Mutational analysis of a minibinder against ribosomal protein L36

The target is a cyanobacterial sequence annotated as ribosomal protein L36, possibly a single domain of that protein. Its binding site is a patch of largely hydrophobic helical surface bordered by charged loops. No experimental measurements are involved: all structures and effects on binding are computed predictions.

Target sequence: MRRPSQLTRLIWDFYRENHEELQRLQPLAKCKVYRRWGVLHIQCVSQDMADLMAASQKLLREPISQMRLAQKIKISVKNMTVAVFDVKPDTIIA

Starting minibinder, 64 residues: GPLSEEEYAKIANEIIKKHGSYEEAMKEVRRLVDKHASGMERLVALAALFRRGRRYYRKLAAAQ

In silico complex, binder last:
């Protein structure tokens, strides 16, 4: 893959001061990241990568919520959906 | 015209100090950015202010 998408670079920019969080999101460089119809799509090259991204859903949700770019995030491999989660929290934060 | 990065930082710091929680502070920061910026400028400003807010609250937590 030649260049990460603008969306990927914005997500990384949210975390550029925290090496652990940024490193967890580095696999986005190998994913196709695009926005369509209120959904942020993350198309991963492998199931292992999709599992890593799903495990990082809190890190993915926060910048998308702050930027109000999408209502849902969809993680997929070879056009098979692995996970879909809402950007907004389901629970009220105390 | 749009606010400079320094002006955003000063206002964001006051907003962050004003609120007792990171989440409430970030809601007000988003409203500020929406008032003064749009498009890509808005997104870049949000990223920068997000990092500033996290820096502040991490320092606060570490001081305890």
């Amino acid at each position: 893959m030649r260049r990460p998408s603008q969306l990927t670079r914005l997500i990384w920019d949210f975390y550029r001061e925290n090496h652990e969080e940024l490193q967890r999101l580095q696999p986005l460089a190998k994913c196709k990241v695009y926005r369509r119809w209120g959904v942020l799509h993350i198309q991963c090259v492998s199931q292992d990568m999709a599992d890593l991204m799903a495990a990082s859903q809190k890190l993915l949700r926060e910048p998308i919520s702050q930027m109000r770019l999408a209502q849902k995030i969809k993680i997929s491999v070879k056009n098979m959906t692995v996970a879909v989660f809402d950007v907004k929290p389901d629970t009220i934060i105390a | 015209g749009p606010l400079s990065e320094e002006e955003y930082a000063k206002i964001a710091n006051e907003i962050i100090k004003k609120h007792g929680s990171y989440e409430e502070a970030m809601k007000e920061v988003r409203r500020l950015v929406d008032k003064h910026a749009s498009g890509m400028e808005r997104l870049v400003a949000l990223a920068a202010l997000f990092r500033r807010g996290r820096r502040y609250y991490r320092k606060l937590a570490a001081a305890q």

In the starting model, helix 3 of the binder lays L43, L46, A47 and F50 across the patch around target L10, F14 and M67. Its arginines R51, R54, R55 and R58 face the acidic target residues D13, E17 and E21, while binder helix 2 reaches target Q66 and R68. Each variant is made from and compared with the incumbent, the best design so far, and its mutations carry forward only if it replaces that design.

R58P is predicted to destabilize the complex greatly. R58, late in helix 3, forms a salt bridge with target E21, whereas the variant cannot be placed reliably on the target, so its contacts are unknown. Proline removes the charge and tends to break helices, and either effect could be responsible.

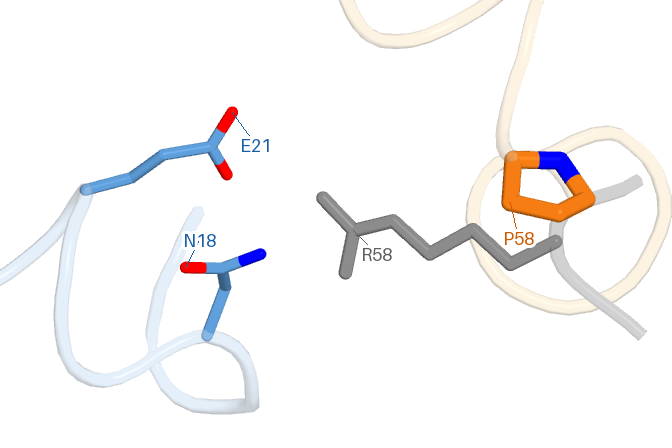
R58P overlaid on the incumbent's pose near target N18 and E21, with the old side chain in gray, the new one in orange and target residues in blue. The close-ups each come from a single predicted structure, whose polar contacts are dashed; a bond that most other predictions lack is treated as absent in the text.

With R55K, the modelled interaction gets weaker. R55 in helix 3 pairs with target E17, and no dependable binding geometry emerges with lysine. Since the charge is conserved, the result suggests that arginine's reach or its broader hydrogen-bonding group matters here.

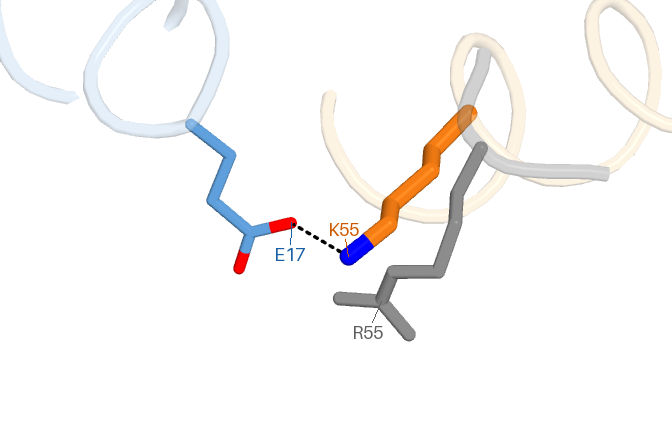
R55K beside target E17.

The variant carrying G20P and L43M is a poorer predicted binder. G20 lies in a loop without persistent target contact, while L43 in helix 3 rests against target L10, M67 and L69. The new contacts are uncertain. Proline may strain the loop or methionine may fit the surface less well, but the effects cannot be separated.

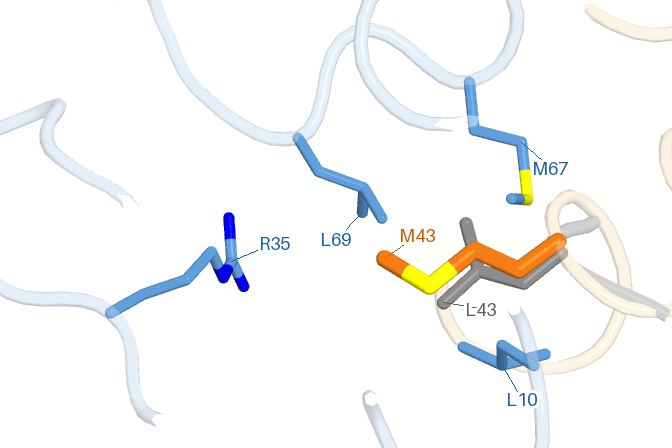
L43M with target L10, R35, M67 and L69.

R54V weakens the modelled interaction. R54 in helix 3 lies against target Y15 and forms a salt bridge with target E21. The variant's placement is unresolved, but a short, uncharged valine cannot supply that ion pair, and its branching is also less favorable in a helix.

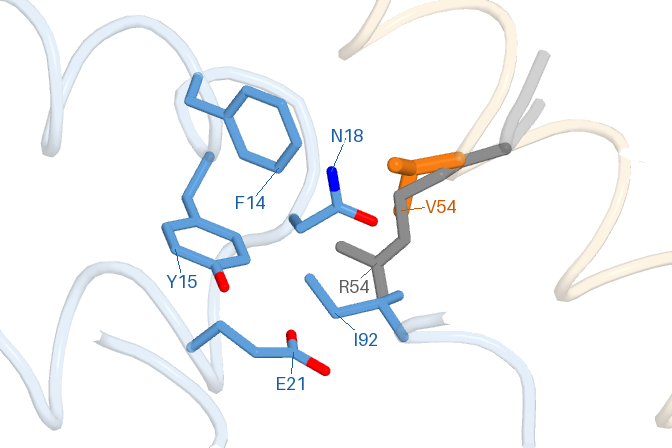
R54V among target F14, Y15, N18, E21 and I92.

D34Q is predicted to destabilize the complex. D34 in helix 2 makes a salt bridge with target R68, and the variant has no well-defined bound position. Glutamine can hydrogen bond but is neutral, so the starting interface probably benefits from the charge attraction.

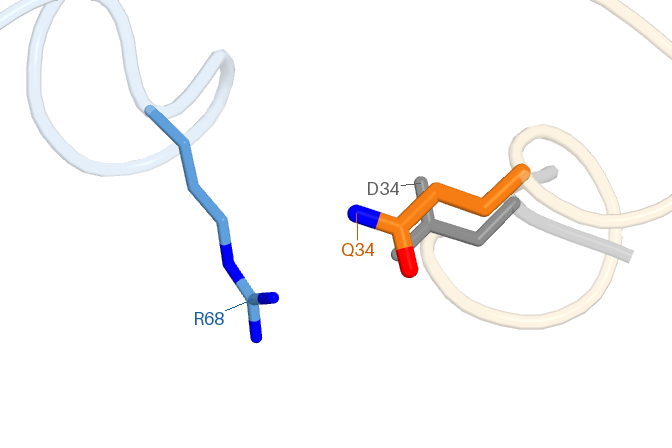
D34Q beside target R68.

Combining L46M with A47K gives a much poorer predicted binder. In helix 3, L46 touches target M67 and A47 sits against target D13 and F14. Although lysine might in principle pair with D13, no trustworthy arrangement appears. Crowding at the alanine site is plausible, but the methionine may also contribute.

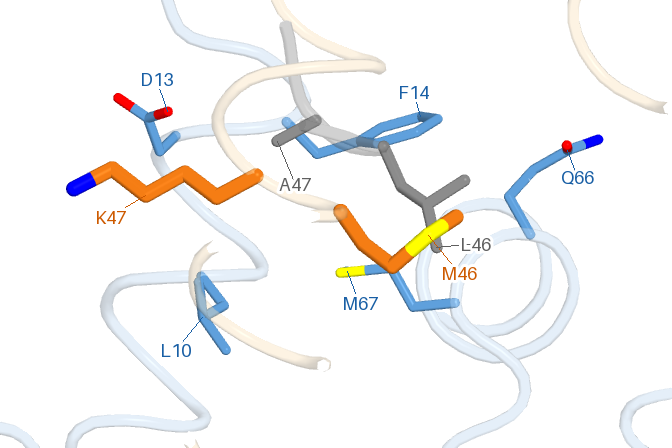
L46M and A47K with target L10, D13, F14, Q66 and M67.

When A47G accompanies R58M, the modelled interaction gets weaker. Glycine removes the methyl group that meets target D13 and F14 and may loosen the helix, while methionine removes the charge that pairs with target E21. The resulting contacts are undetermined, and either loss could account for the outcome.

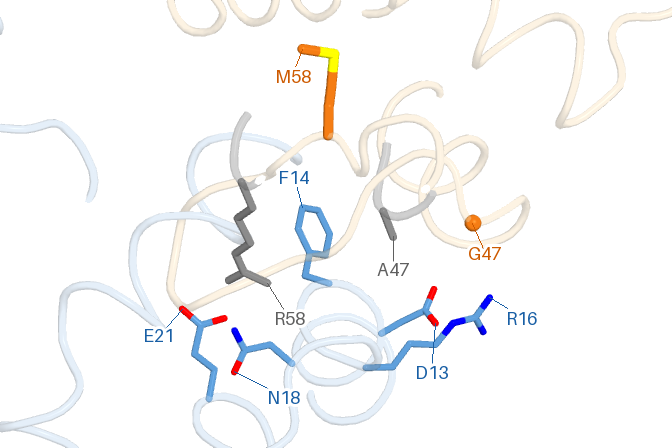
R58M and A47G overlaid on the incumbent's pose, with target D13, F14, R16, N18 and E21.

R30Y makes the modelled interaction far weaker. R30 in helix 2 both lies against and hydrogen bonds to target Q66. The variant cannot be positioned with confidence, and a rigid aromatic ring may be unable to reproduce the polar contact of a flexible arginine.

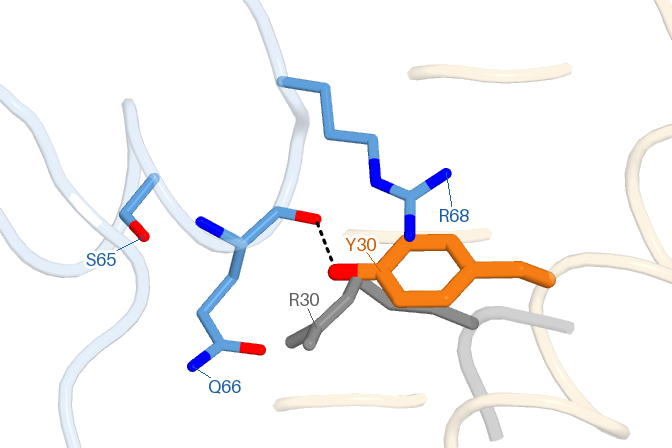
R30Y near target S65, Q66 and R68.

R54N is a much poorer predicted binder. The arginine's contacts with target Y15 and E21 give way to an unsettled interface. Asparagine is polar but, like valine, short, neutral and a weak helix former, which suggests that polarity alone is insufficient at this position.

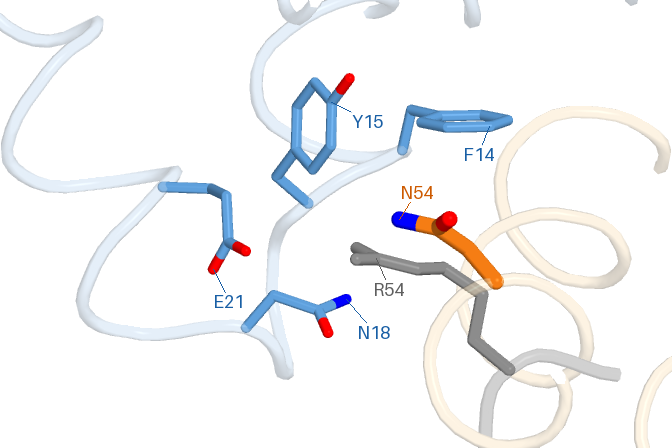
R54N with target F14, Y15, N18 and E21.

Together, R30E and F50R are predicted to destabilize the complex severely. R30 engages target Q66, and F50, in the middle of helix 3, nestles among target F14, Y15, E62 and Q66. No reliable model of the new contacts is available. Placing a charge in this partly aromatic pocket is probably costly, although the charge reversal at binder position 30 may matter too.

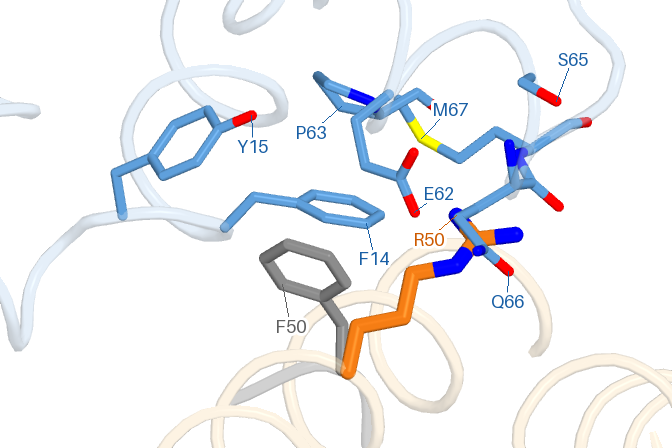
F50R overlaid on the incumbent's pose, with target residues including F14, Y15, E62, Q66 and M67.

L46M with R51K leaves the modelled interaction much weaker. L46 contacts target M67. R51 in helix 3 hydrogen bonds to the backbone of target D13, forms salt bridges with target D13 and E17, and lies along target F14 and R16 despite the latter's like charge. Lysine probably cannot sustain this network, but the variant's geometry is unclear and neither mutation is isolated.

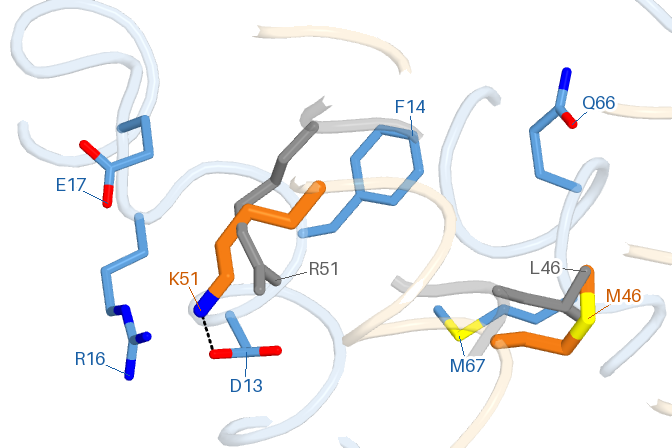
R51K and L46M with target D13, F14, R16, E17, Q66 and M67.

R51I alone yields a far poorer predicted binder. Isoleucine has no side-chain group that could replace the arginine's polar bonds to target D13 and E17, and no clear binding mode remains. This points more directly to R51 as an anchor.

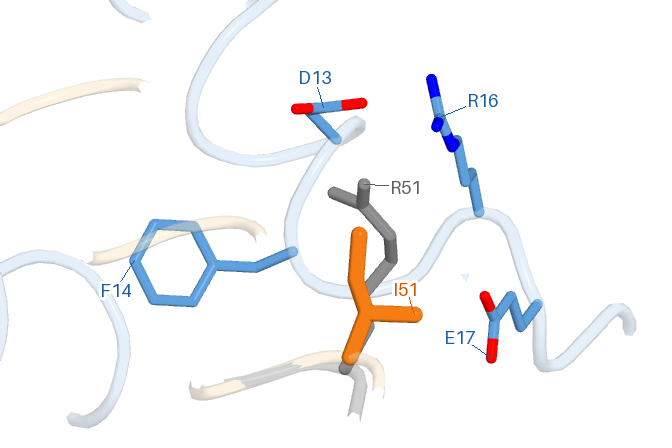
R51I overlaid on the incumbent's pose, with target D13, F14, R16 and E17.

For A47L with F50R, a large destabilization of the complex is predicted. Both original residues touch target F14, and where their replacements would sit is uncertain. The repeated setback with F50R is consistent with a need for a nonpolar residue there, though leucine's added bulk is another possible cause.

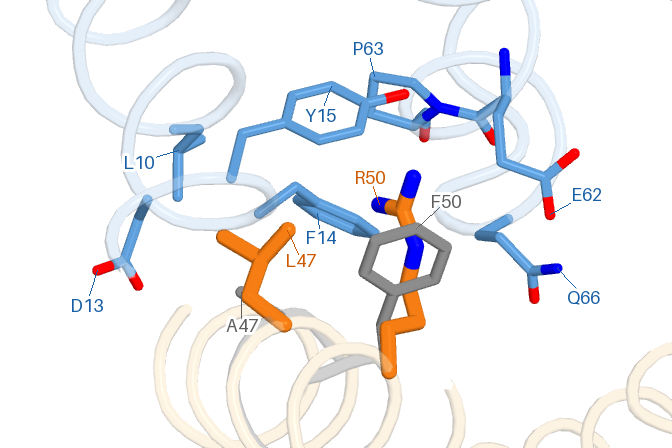
F50R and A47L overlaid on the incumbent's pose, with target residues including L10, D13, F14, Y15 and Q66.

The Y22F and R42I pair greatly weakens the modelled interaction. Y22 in helix 2 only grazes target E62, while R42 in helix 3 hydrogen bonds to the backbone of target M67, close to the positive target R68. The variant has no dependable placement. Losing that bond may outweigh any relief of repulsion, but a role for the tyrosine hydroxyl cannot be excluded.

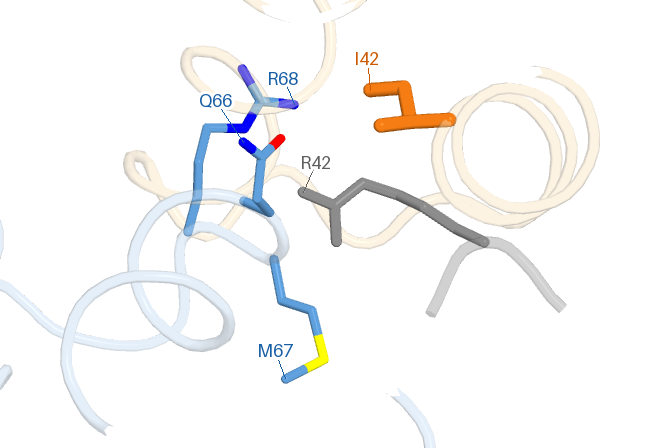
R42I overlaid on the incumbent's pose, with target Q66, M67 and R68.

F50M is a poorer predicted binder. The phenylalanine fits against target F14, Y15, E62 and Q66, whereas the methionine's contacts cannot be established. Because both are hydrophobic, the pocket appears to favor the size and flat shape of the ring.

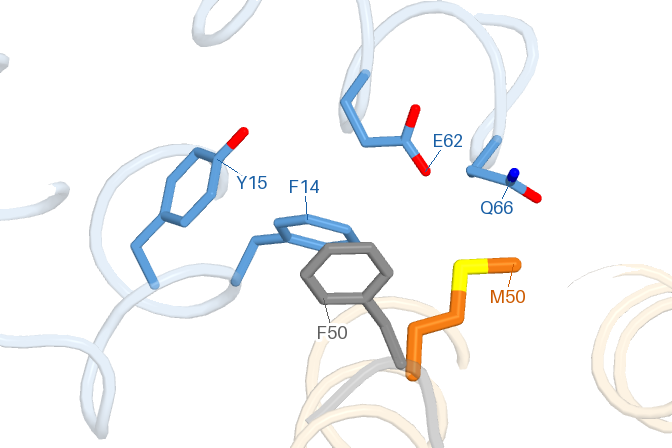
F50M among target F14, Y15, E62 and Q66.

L43D is predicted to stabilize the complex greatly, and this variant replaces the starting design as the incumbent. Like the leucine, D43 touches target L10 and L69, but it no longer reaches target M67. Elsewhere, binder Y22 gains packing against I93 and A94 at the target's C terminus, and the hydrogen bond from binder R30 moves to the backbone of target Q66. Binder D34 loses its salt bridge with target R68, and binder M40 loses contact with target L10.

The local contacts do not explain why an acid is favored over leucine. Target R35 is nearby, but no salt bridge to it is seen. The scattered changes suggest that the smaller, charged residue lets the binder settle differently and engage the target's tail.

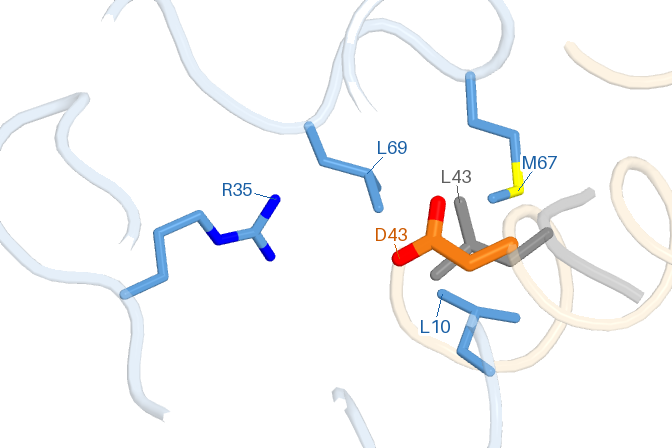
L43D with target L10, R35, M67 and L69.

Adding I16M and A45S makes the modelled interaction stronger, and both join L43D in the incumbent. Neither position 16 in helix 1 nor position 45 in helix 3 contacts the target steadily, before or after mutation. Binder Y22 gains packing against target Q66, as does binder R51 against target D13 and F14. Meanwhile, binder M26 parts from target I92, binder D43 parts from target L69, and R51 loses its salt bridge with target E17. An indirect adjustment of the binder's helices is a plausible cause, and neither mutation can be credited alone.

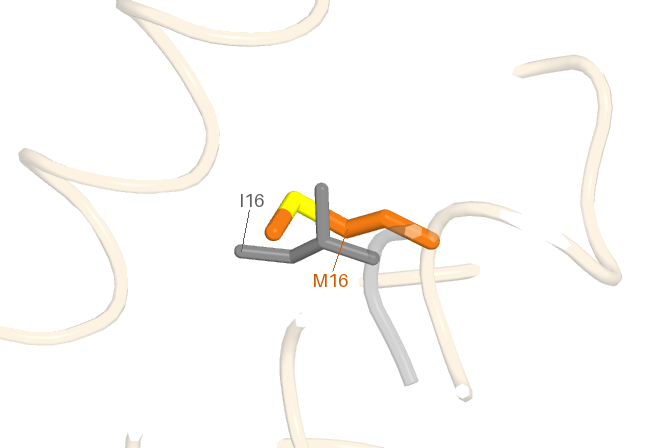
I16M, with no target residue close enough to be drawn.

Y8H with R58K is predicted to destabilize the complex greatly, so the incumbent stands. Position 8 in helix 1 has no lasting target contact with either residue. In the incumbent, R58 rests against target A94 and hydrogen bonds to its backbone, whereas K58 holds no steady contact. Binder E23 also loses target I92, and R51 loses target F14, although R51 regains its salt bridge with target E17 and binder A47 meets target M67. A looser hold on the target's tail is a likely explanation, but an indirect effect of Y8H remains possible.

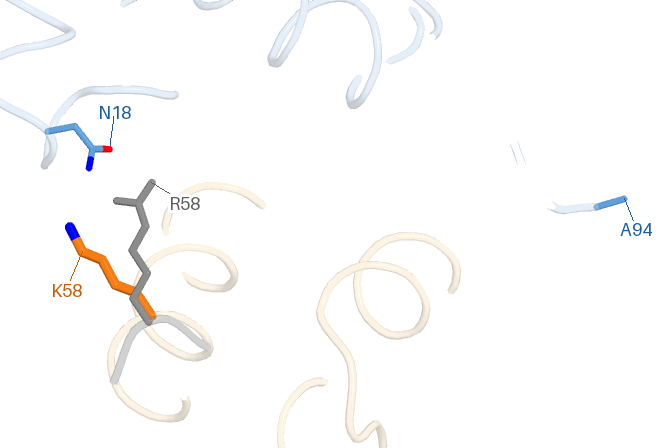
R58K near target N18 and A94.

The best design overall carries I16M, L43D and A45S. It is a far better predicted binder than the starting design, and its interface is modelled with confidence.

Final sequence: GPLSEEEYAKIANEIMKKHGSYEEAMKEVRRLVDKHASGMERDVSLAALFRRGRRYYRKLAAAQ

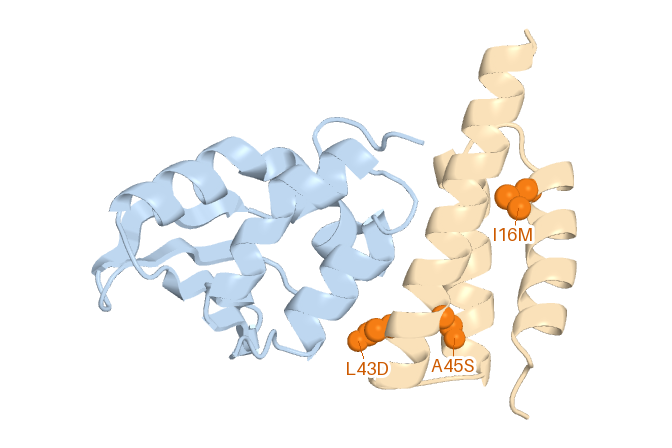
The final complex, with the target in pale blue, the binder in pale orange and the side chains changed by I16M, L43D and A45S as orange spheres.

For this target, the predictions favor a helix with a compact hydrophobic center: an aromatic F50 against target F14, Q66 and M67, with L46 alongside on M67. Around it they favor arginines, whose long side chains often reach the target's backbone. Binder R51 bonds to target D13, R54 to target F14 and N18, R55 to target E17, and R58 to target A94, while binder R30 and R42 hold the backbone of target Q66 and M67. They also favor aspartate over leucine at binder position 43, in an arrangement where binder Y22 and E23 meet the target's C-terminal tail, and M16 with S45 as a pair away from the interface.

The predictions argue against shortening the interface arginines or assuming that lysine can stand in for them, against replacing the ring at position 50, and against proline in helix 3. Alanine remains the safer choice at binder position 47 and leucine at 46, although their replacements appear only alongside other mutations.